# Tuning a minibinder against a bacterial ArsR-type protein

A phenylalanine is the lone aromatic residue in this binding site on a bacterial HTH arsR-type domain-containing protein. The site also includes methionines, leucines and a helix dotted with acidic side chains.

The target sequence: MKNINDIMLNPVRMRIIQTIAVRETLTATEICEKISDIPRTTLYRHIKILLDNDILSVISEQKIRGSLERTLAINTGEIVKHNTLENAAQNAFAFLMKKYAILQNYFNDENADPAKDRVFMNSTILMTTDDEFDEFLSELSGLLMKYSFEASKGRKARDISIISTAEEK

The starting minibinder, 82 residues long: MEKTIEELKEEMRSLQKQMRQVAKESGLEDKVASLFYLAMLKAGSGLGIFALFPLKPSDNPKLIELGEEYVKVFKEYLKALQ

Co-folded model of the target and the binder:
């Protein structure tokens, strides 16, 4: 069985999911308008993958210019269903392997310039209570959302991965 | 009249404190992280959507009520940042 993160953590599919999530619902046409730097045929293919795997669901249909247009939403129930403790180690492995492959491909490119491209890995320790950490996560969500811009000339996709681990015993 | 970003942040902090207090009084402290991650998921935050751990919802009526209000304010906050 394919891990849900193999479906969700594809860069194009992540952009589709995030674009819908901040707007609650969108049609495929609206998704293509918001993600204007990716060809429509590519976006439609990835939308189909998300629908076929139940990550997106159709919540309504209406006729637009003689064509049936579907309104899409995130299927939160399916996402929550796959995030079990039983699957947690496999989910973590799939996540790490995706990020490793991205970094491997980057550094195999003869033109790689990590300072110019702002490619880095960083780790830090935060000493917080649970209350302080939950506030930190809310502010981090706000910061990420603040910079969730639409595509435009000069903007580049920045793949920011965040890993929080428990204190080692 | 629209709320400022700072007013929305303060409302979220107040709701977080209320949810923690209700959870403490009800012996549901283990549900608090799930409440906030579910709120992030429902508000469309990437931190909630791509979470890798189980979410354990509570059926406590007061926590449900506070959680729904938190999602509403959180959506307003995220929208105000766009």
């Amino acid at each position: 069985m394919k891990n849900i993160n193999d479906i969700m953590l594809n860069p194009v599919r992540m952009r589709i999911i995030q674009t819908i999530a901040v707007r609650e619902t969108l049609t495929a046409t609206e998704i293509c308008e918001k993600i204007s730097d990716i060809p429509r045929t590519t976006l439609y293919r990835h939308i189909k993958i998300l629908l076929d795997n139940d990550i997106l669901s159709v919540i309504s249909e209406q006729k637009i210019r003689g064509s049936l247009e579907r309104t899409l939403a995130i299927n939160t129930g399916e996402i929550v269903k796959h995030n079990t403790l039983e699957n947690a180690a496999q989910n973590a492995f799939a996540f790490l392997m995706k990020k490793y492959a991205i970094l491997q491909n980057y550094f195999n490119d003869e033109n790689a310039d990590p300072a110019k491209d702002r490619v880095f890995m960083n780790s830090t320790i935060l000493m917080t209570t649970d209350d302080e950490f939950d506030e930190f996560l809310s502010e981090l969500s706000g910061l990420l959302m603040k910079y969730s811009f639409e595509a435009s000339k000069g903007r580049k996709a920045r793949d920011i991965s965040i890993i929080s681990t428990a204190e080692e015993k | 009249m629209e709320k400022t970003i700072e007013e929305l942040k303060e409302e979220m902090r107040s709701l977080q404190k209320q949810m923690r207090q209700v959870a403490k009084e009800s012996g549901l402290e283990d549900k608090v992280a799930s409440l906030f991650y579910l709120a992030m998921l429902k508000a469309g935050s990437g931190l909630g959507i791509f979470a890798l751990f189980p979410l354990k919802p509570s059926d406590n009526p007061k926590l449900i009520e506070l959680g729904e209000e938190y999602v509403k304010v959180f959506k307003e906050y995220l929208k105000a940042l766009q």

Every structure and outcome here comes from computation, not measurement. Each variant is made from the running best and compared with it, beginning with the starting design.

## Met40 to Leu

Our model suggests that Met40 to Leu has little effect on recognition of the target. The methionine, in binder helix 2, only grazes the target's Leu137 and Ser141, and leucine just brushes Ser141. Neither seems to contribute much, and Met40 stays.

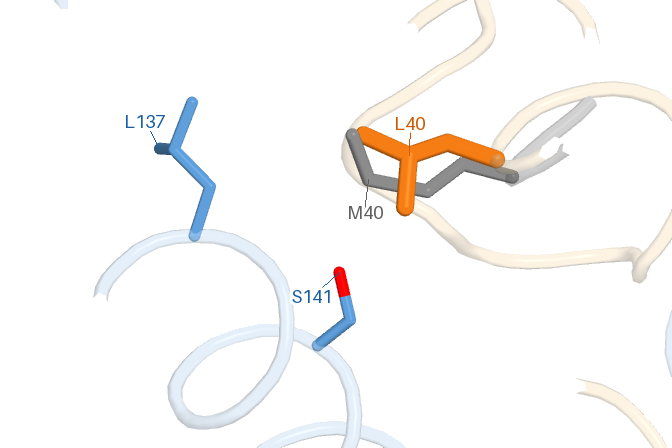
Met40 to Leu, with the old side chain in gray, the new one in orange and the target's Leu137 and Ser141 in blue. Here and below, any dashes link polar atoms that lie close in one sampled model; the description keeps to bonds found in a majority of the models.

## Gly44 to Asn and Tyr77 to Leu

Where Gly44 to Asn and Tyr77 to Leu are made, predicted affinity slips. Beforehand, the loop glycine lies at the edge of the target's Ala21 and Met145, while Tyr77 in binder helix 4 rests on target Gly142. The variant cannot be placed reliably on the target, so its contacts offer no explanation. Both mutations are dropped.

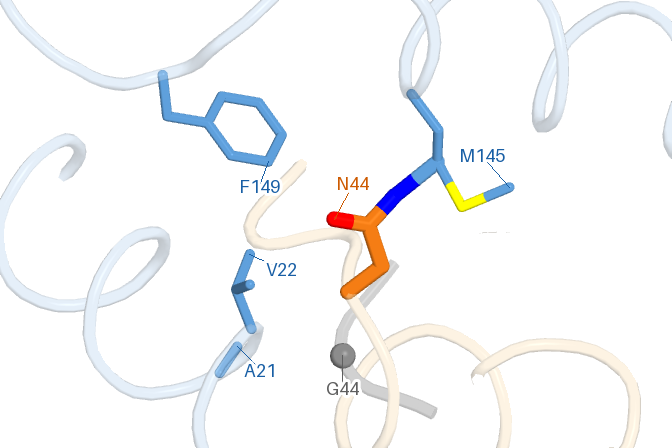
Gly44 to Asn beside the target's Ala21, Val22, Met145 and Phe149.

## Leu52 to Ile

With Leu52 to Ile present, the binder's grip is expected to hold. This loop residue keeps its contact with the target's Phe95 and adds Asn91. Elsewhere, binder Ile49 reaches target Ala21, while binder Leu81 leaves target Lys146. One branched hydrocarbon apparently serves about as well as the other, and Leu52 stays.

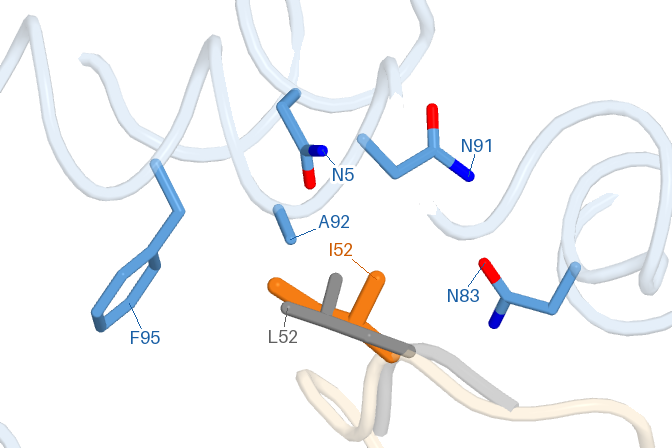
Leu52 to Ile among the target's Asn5, Asn91 and Phe95.

## Gln16 to Arg

When Gln16 to Arg is introduced into the running best, predicted binding improves. The glutamine, in binder helix 1, hydrogen-bonds to the target's Ser138. Arginine instead forms salt bridges with Asp131 and Glu135 and lies against the latter. A long, positive side chain probably suits these acids, which sit a helical turn apart.

The interface also adjusts farther away. Among other shifts, binder Leu55 gains a backbone hydrogen bond with target Asn83, and binder Tyr70 loses its bond to Ser138. Arg16 is carried forward.

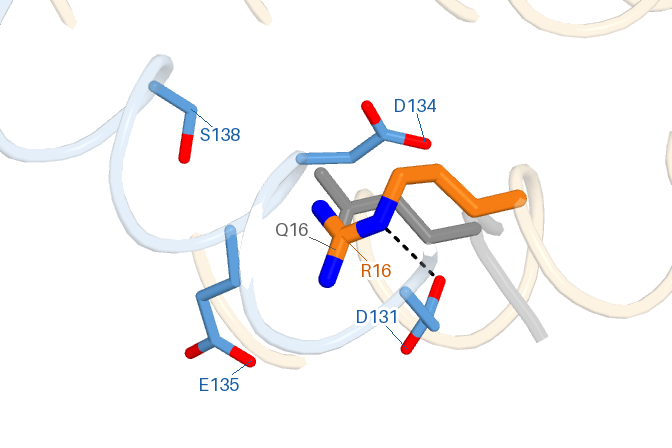
Gln16 to Arg with the target's Asp131, Asp134, Glu135 and Ser138.

## Arg13 to Asn and Pro54 to Leu

Arg13 to Asn with Pro54 to Leu makes modelled binding weaker. In binder helix 1, asparagine offers the target's Glu135 a hydrogen bond in place of a salt bridge. In the loop after helix 3, proline touches target Thr84 and Leu85, but leucine keeps only Thr84.

The binder also loses Arg16's bridge to Glu135, Leu52's contact with Phe95 and Leu55's backbone bond to Asn83. Lost charge, a less rigid loop or both could be responsible. Neither mutation is kept.

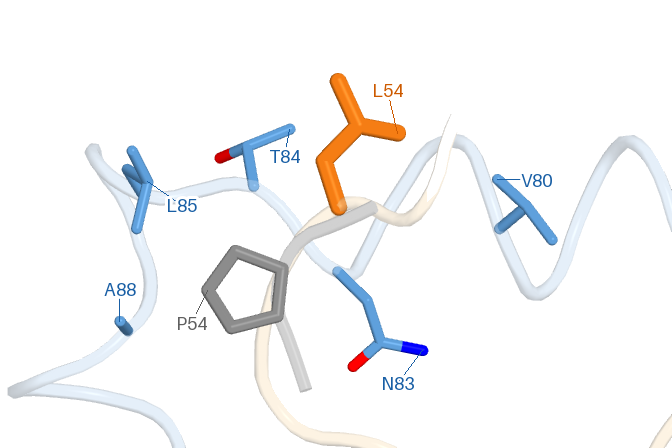
Pro54 to Leu near the target's Asn83, Thr84 and Leu85.

## Arg20 to Tyr and Tyr77 to His

Our model suggests that Arg20 to Tyr with Tyr77 to His hinders recognition. Arg20, in binder helix 1, forms salt bridges with the target's Asp131 and Asp134. Tyrosine still touches Asp131 and hydrogen-bonds to Asp134, but brings no positive charge. Histidine at binder position 77 gives up target Gly142 and finds no lasting partner. The lost salt bridges are a plausible cause, though the two effects cannot be separated. The running best is unchanged.

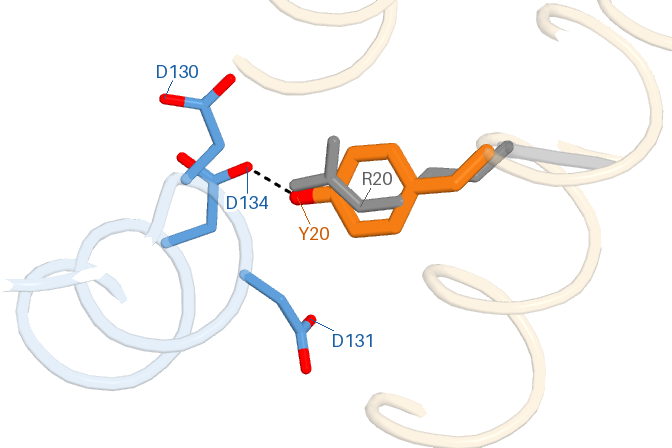
Arg20 to Tyr facing the target's Asp130, Asp131 and Asp134.

## Gly46 to Pro

Where Gly46 to Pro is made, computed affinity climbs. The glycine, at the start of binder helix 3, has no consistent contact with the target. Proline sets its ring against the target's Leu144 and Met145, and neighboring binder Leu47 gains contact with target Leu137.

Proline often fits well in the first turn of a helix, where its missing backbone hydrogen costs little. Here it may both add nonpolar contact and steady the backbone. Pro46 joins Arg16 in the running best.

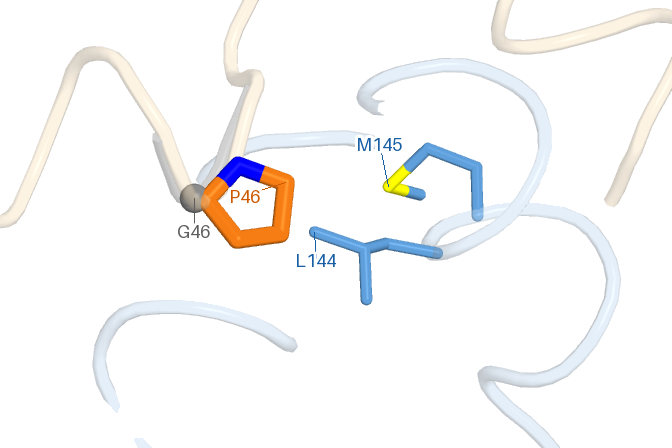
Gly46 to Pro next to the target's Leu144 and Met145.

## Leu78 to Tyr

With Leu78 to Tyr present, the binder's hold is predicted to loosen. The leucine, in binder helix 4, nestles against the target's Ser141 and Met145. Tyrosine keeps Met145 and hydrogen-bonds to Ser141, while binder Lys9 loses a salt bridge to target Glu139. The larger ring may disturb the fit more than its hydrogen bond repays. Leu78 stays.

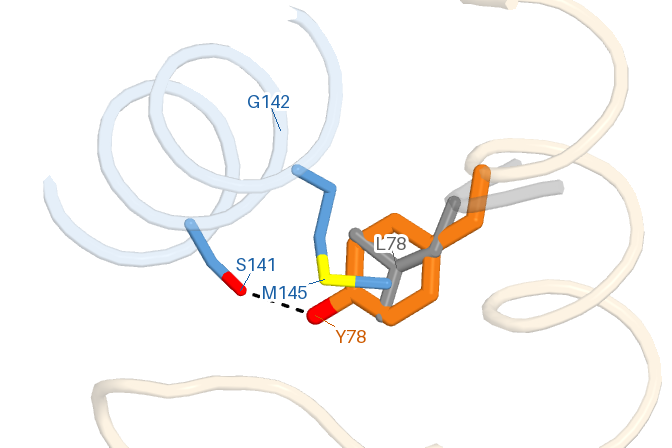
Leu78 to Tyr with the target's Ser141, Gly142 and Met145.

## Phe50 to Tyr

When Phe50 to Tyr is introduced, predicted binding holds steady. The phenylalanine, in binder helix 3, sits among the target's Met8, Met14, Ile17 and Gln18. Tyrosine lies against Ile4 and Asn5 instead, hydrogen-bonding to Asn5, and binder Ile49 moves from target Ile17 and Ala21 to Met8. The new contacts seem to offset the lost ones, so a similar outcome can hide a different arrangement. Phe50 is retained.

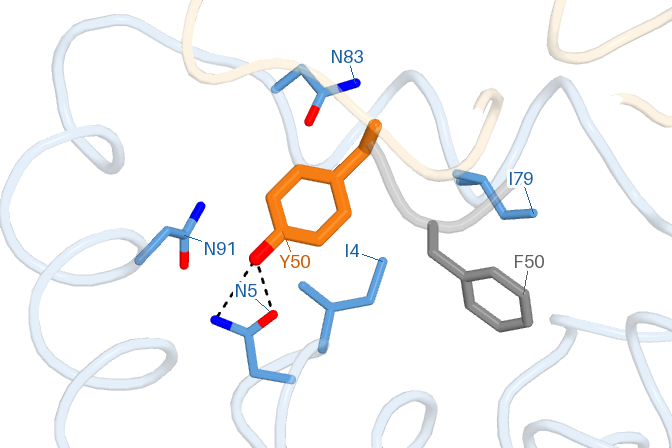
Phe50 to Tyr, with the old binder overlaid on the new pose, near the target's Ile4 and Asn5.

## Arg20 to Gln and Leu52 to Met

Arg20 to Gln with Leu52 to Met makes predicted binding weaker. Glutamine hydrogen-bonds to the target's Asp131 but cannot replace arginine's salt bridges to Asp131 and Asp134. In the binder loop, methionine keeps leucine's contact with target Asn5 but loses Asn91 and Phe95. Either loss could matter, and both mutations are set aside.

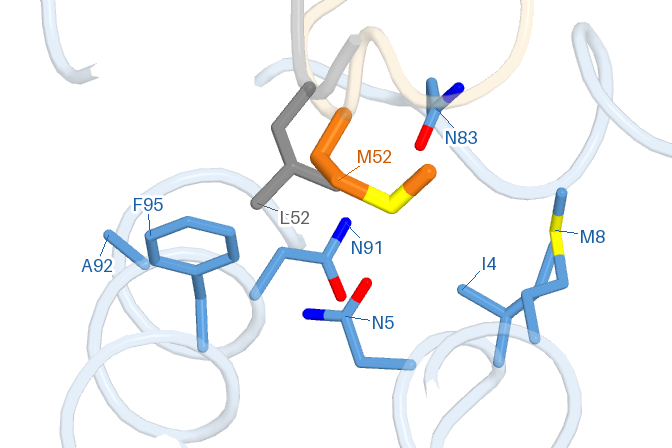
Leu52 to Met among the target's Asn5, Asn91 and Phe95.

## Phe36 to Asn and Tyr77 to Arg

Our model suggests that Phe36 to Asn with Tyr77 to Arg leaves recognition about the same. In binder helix 2, asparagine touches the target's Asp134, as phenylalanine does, and adds a hydrogen bond. Binder Arg77 leaves target Gly142 for Ser138 and a salt bridge with Glu135. Meanwhile, binder Arg13 loses its own bridge to Glu135, so one arginine may simply be replacing another. Neither mutation is adopted.

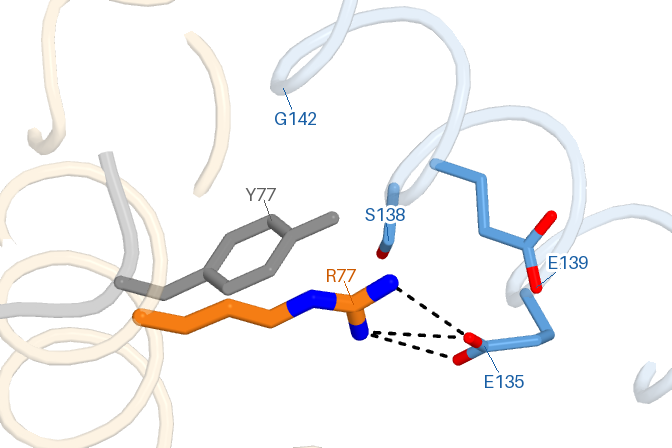
Tyr77 to Arg beside the target's Glu135, Ser138, Glu139 and Gly142.

## Arg16 to Pro

Where Arg16 to Pro is made, predicted affinity falls sharply. Proline still touches the target's Asp134 but loses both the packing and the salt bridge with Glu135. Binder Lys9 also parts from target Glu139, and gains elsewhere, including a bridge from binder Arg20 to target Asp130, do not compensate. Unlike position 46, this site is mid-helix, where proline probably strains the backbone as well as removing a charge. Arg16 stays.

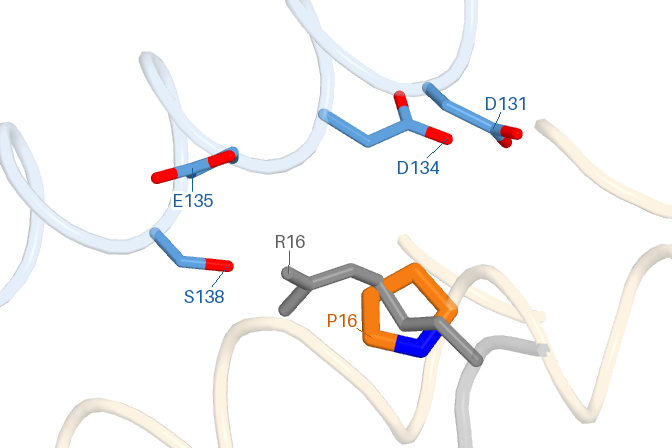
Arg16 to Pro with the target's Asp131, Asp134, Glu135 and Ser138.

## Gln82 to Asn

With Gln82 to Asn present, the binder's hold is expected to stay much the same. The binder's last residue touches the target's Val22 as glutamine and only skims Met145 and Lys146 as the shorter asparagine. Binder Ile49 and Tyr77 also lose touch with target Ala21 and Gly142, respectively. These contacts appear to count for little, and Gln82 remains.

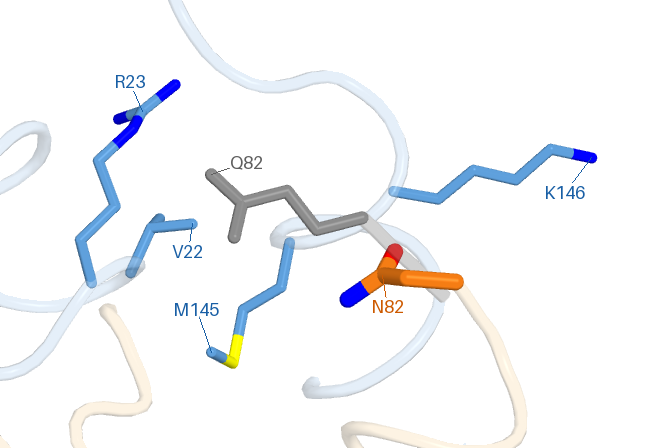
Gln82 to Asn near the target's Val22, Arg23, Met145 and Lys146.

## Arg20 to Glu

When Arg20 to Glu is introduced, modelled binding declines. Arginine pairs with the target's Asp131 and Asp134 and hydrogen-bonds to the backbone of Asp130. Glutamate gives this up and puts a negative charge beside Asp131 and Asp134, which likely repel it. This single mutation supports what the paired tyrosine and glutamine variants suggest: position 20 benefits from positive charge. Arg20 is kept.

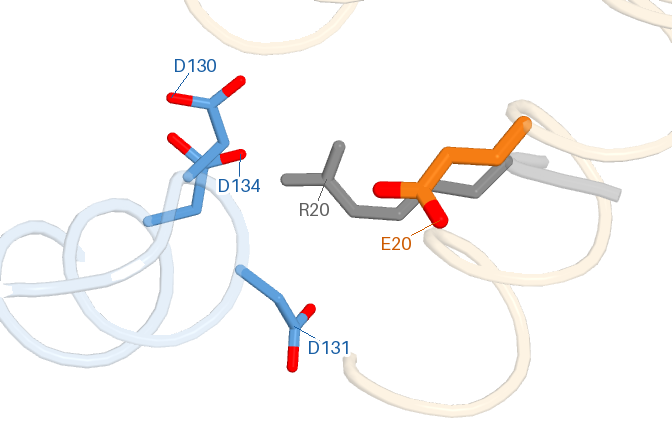
Arg20 to Glu facing the target's Asp130, Asp131 and Asp134.

## Tyr37 to Phe and Leu81 to Val

Tyr37 to Phe with Leu81 to Val makes predicted binding stronger. Position 37, in binder helix 2, sheds a hydroxyl and still rests on the target's Leu137. Position 81, in helix 4, shrinks and still meets target Gly142. The contacts do not explain the gain, and neither mutation can be credited alone. Both enter the running best.

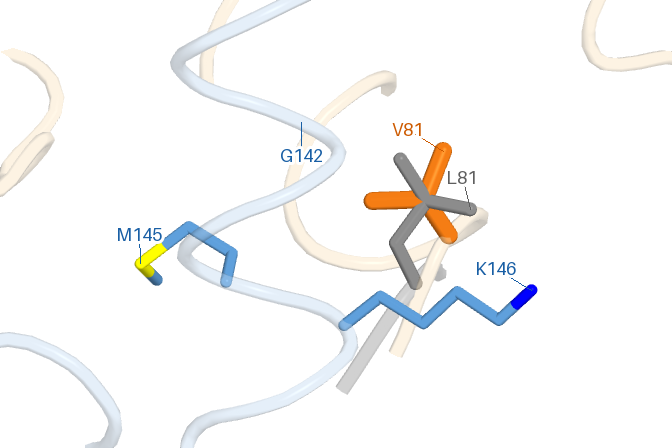
Leu81 to Val beside the target's Gly142, Met145 and Lys146.

## Leu52 to Lys and Phe74 to Tyr

Our model suggests that Leu52 to Lys with Phe74 to Tyr hinders recognition. Lysine hydrogen-bonds to the target's Asn5 but abandons Asn91 and Phe95. In binder helix 4, tyrosine stays against target Ser138 and trades phenylalanine's packing against Ser141 for a hydrogen bond. Both mutations exchange packing for polar contact, which may be a poor trade at either site. Neither is kept.

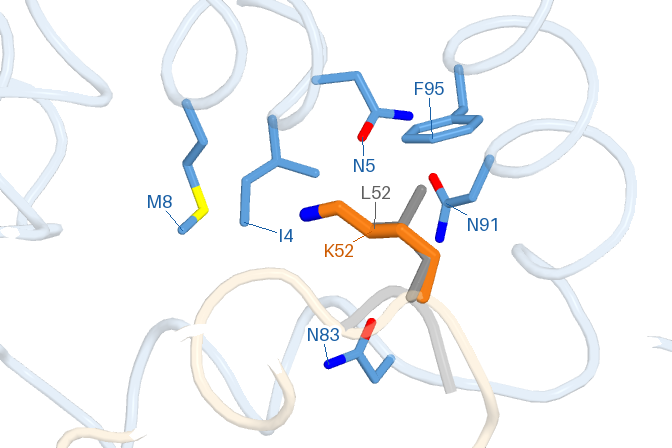
Leu52 to Lys among the target's Asn5, Asn91 and Phe95.

## Arg13 to Lys and Val81 to Asn

Where Arg13 to Lys and Val81 to Asn are made, computed affinity is preserved. Lysine hardly reaches the target's Glu135, arginine's salt-bridge partner, while asparagine meets target Gly142 as valine does. Both binder positions may be fairly tolerant, although opposing effects could be cancelling. The running best stands.

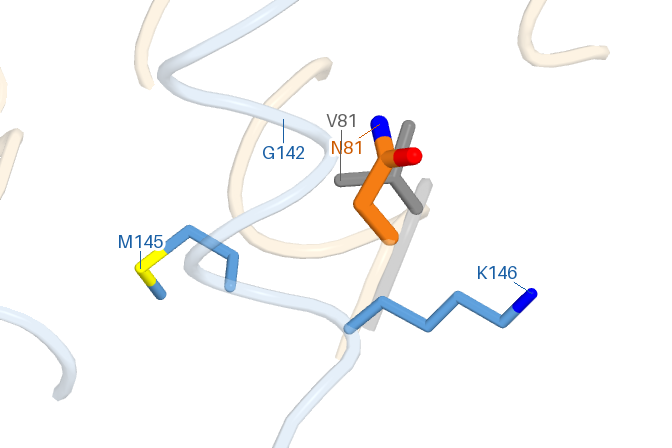
Val81 to Asn next to the target's Gly142, Met145 and Lys146.

## The resulting design

The overall best carries Gln16 to Arg, Tyr37 to Phe, Gly46 to Pro and Leu81 to Val. It is predicted to bind far better than the start, and its interface is modelled with confidence.

Its sequence: MEKTIEELKEEMRSLRKQMRQVAKESGLEDKVASLFFLAMLKAGSPLGIFALFPLKPSDNPKLIELGEEYVKVFKEYLKAVQ

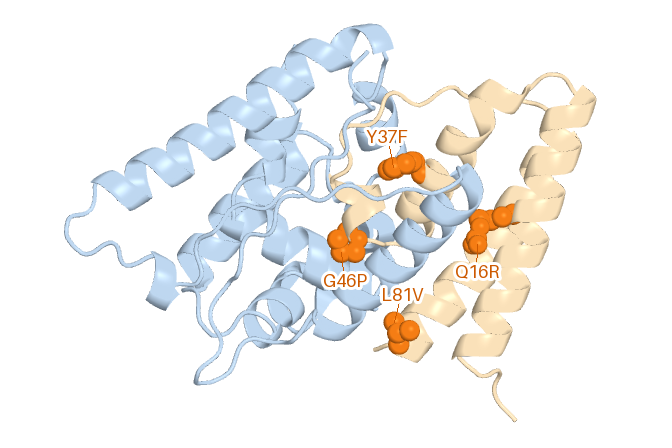
The whole complex, with the target in pale blue, the binder in pale orange and side chains that differ from the start as orange spheres.

## What this target wants

The predictions favor positive charge along binder helix 1, facing the target's Asp131, Asp134 and Glu135. Arginines at positions 16 and 20 have the clearest support, while the salt bridge from position 13 looks more dispensable.

Elsewhere they favor nonpolar packing: binder Pro46 against target Leu144 and Met145, binder Leu78 against Ser141 and Met145, and leucine or isoleucine at position 52 against target Phe95. Binder Phe37 and Val81 are favored as a pair. The binder's Leu47, Phe50, Pro54 and Phe74 supply further modelled packing, with tyrosine tolerated at 50, while positions 40 and 82 accept conservative changes.

The predictions disfavor an acid at binder position 20, a mid-helix proline at 16 and a bulky tyrosine at 78. They also caution against giving up a salt bridge or snug packing for a new hydrogen bond, a trade that at best breaks even in these variants.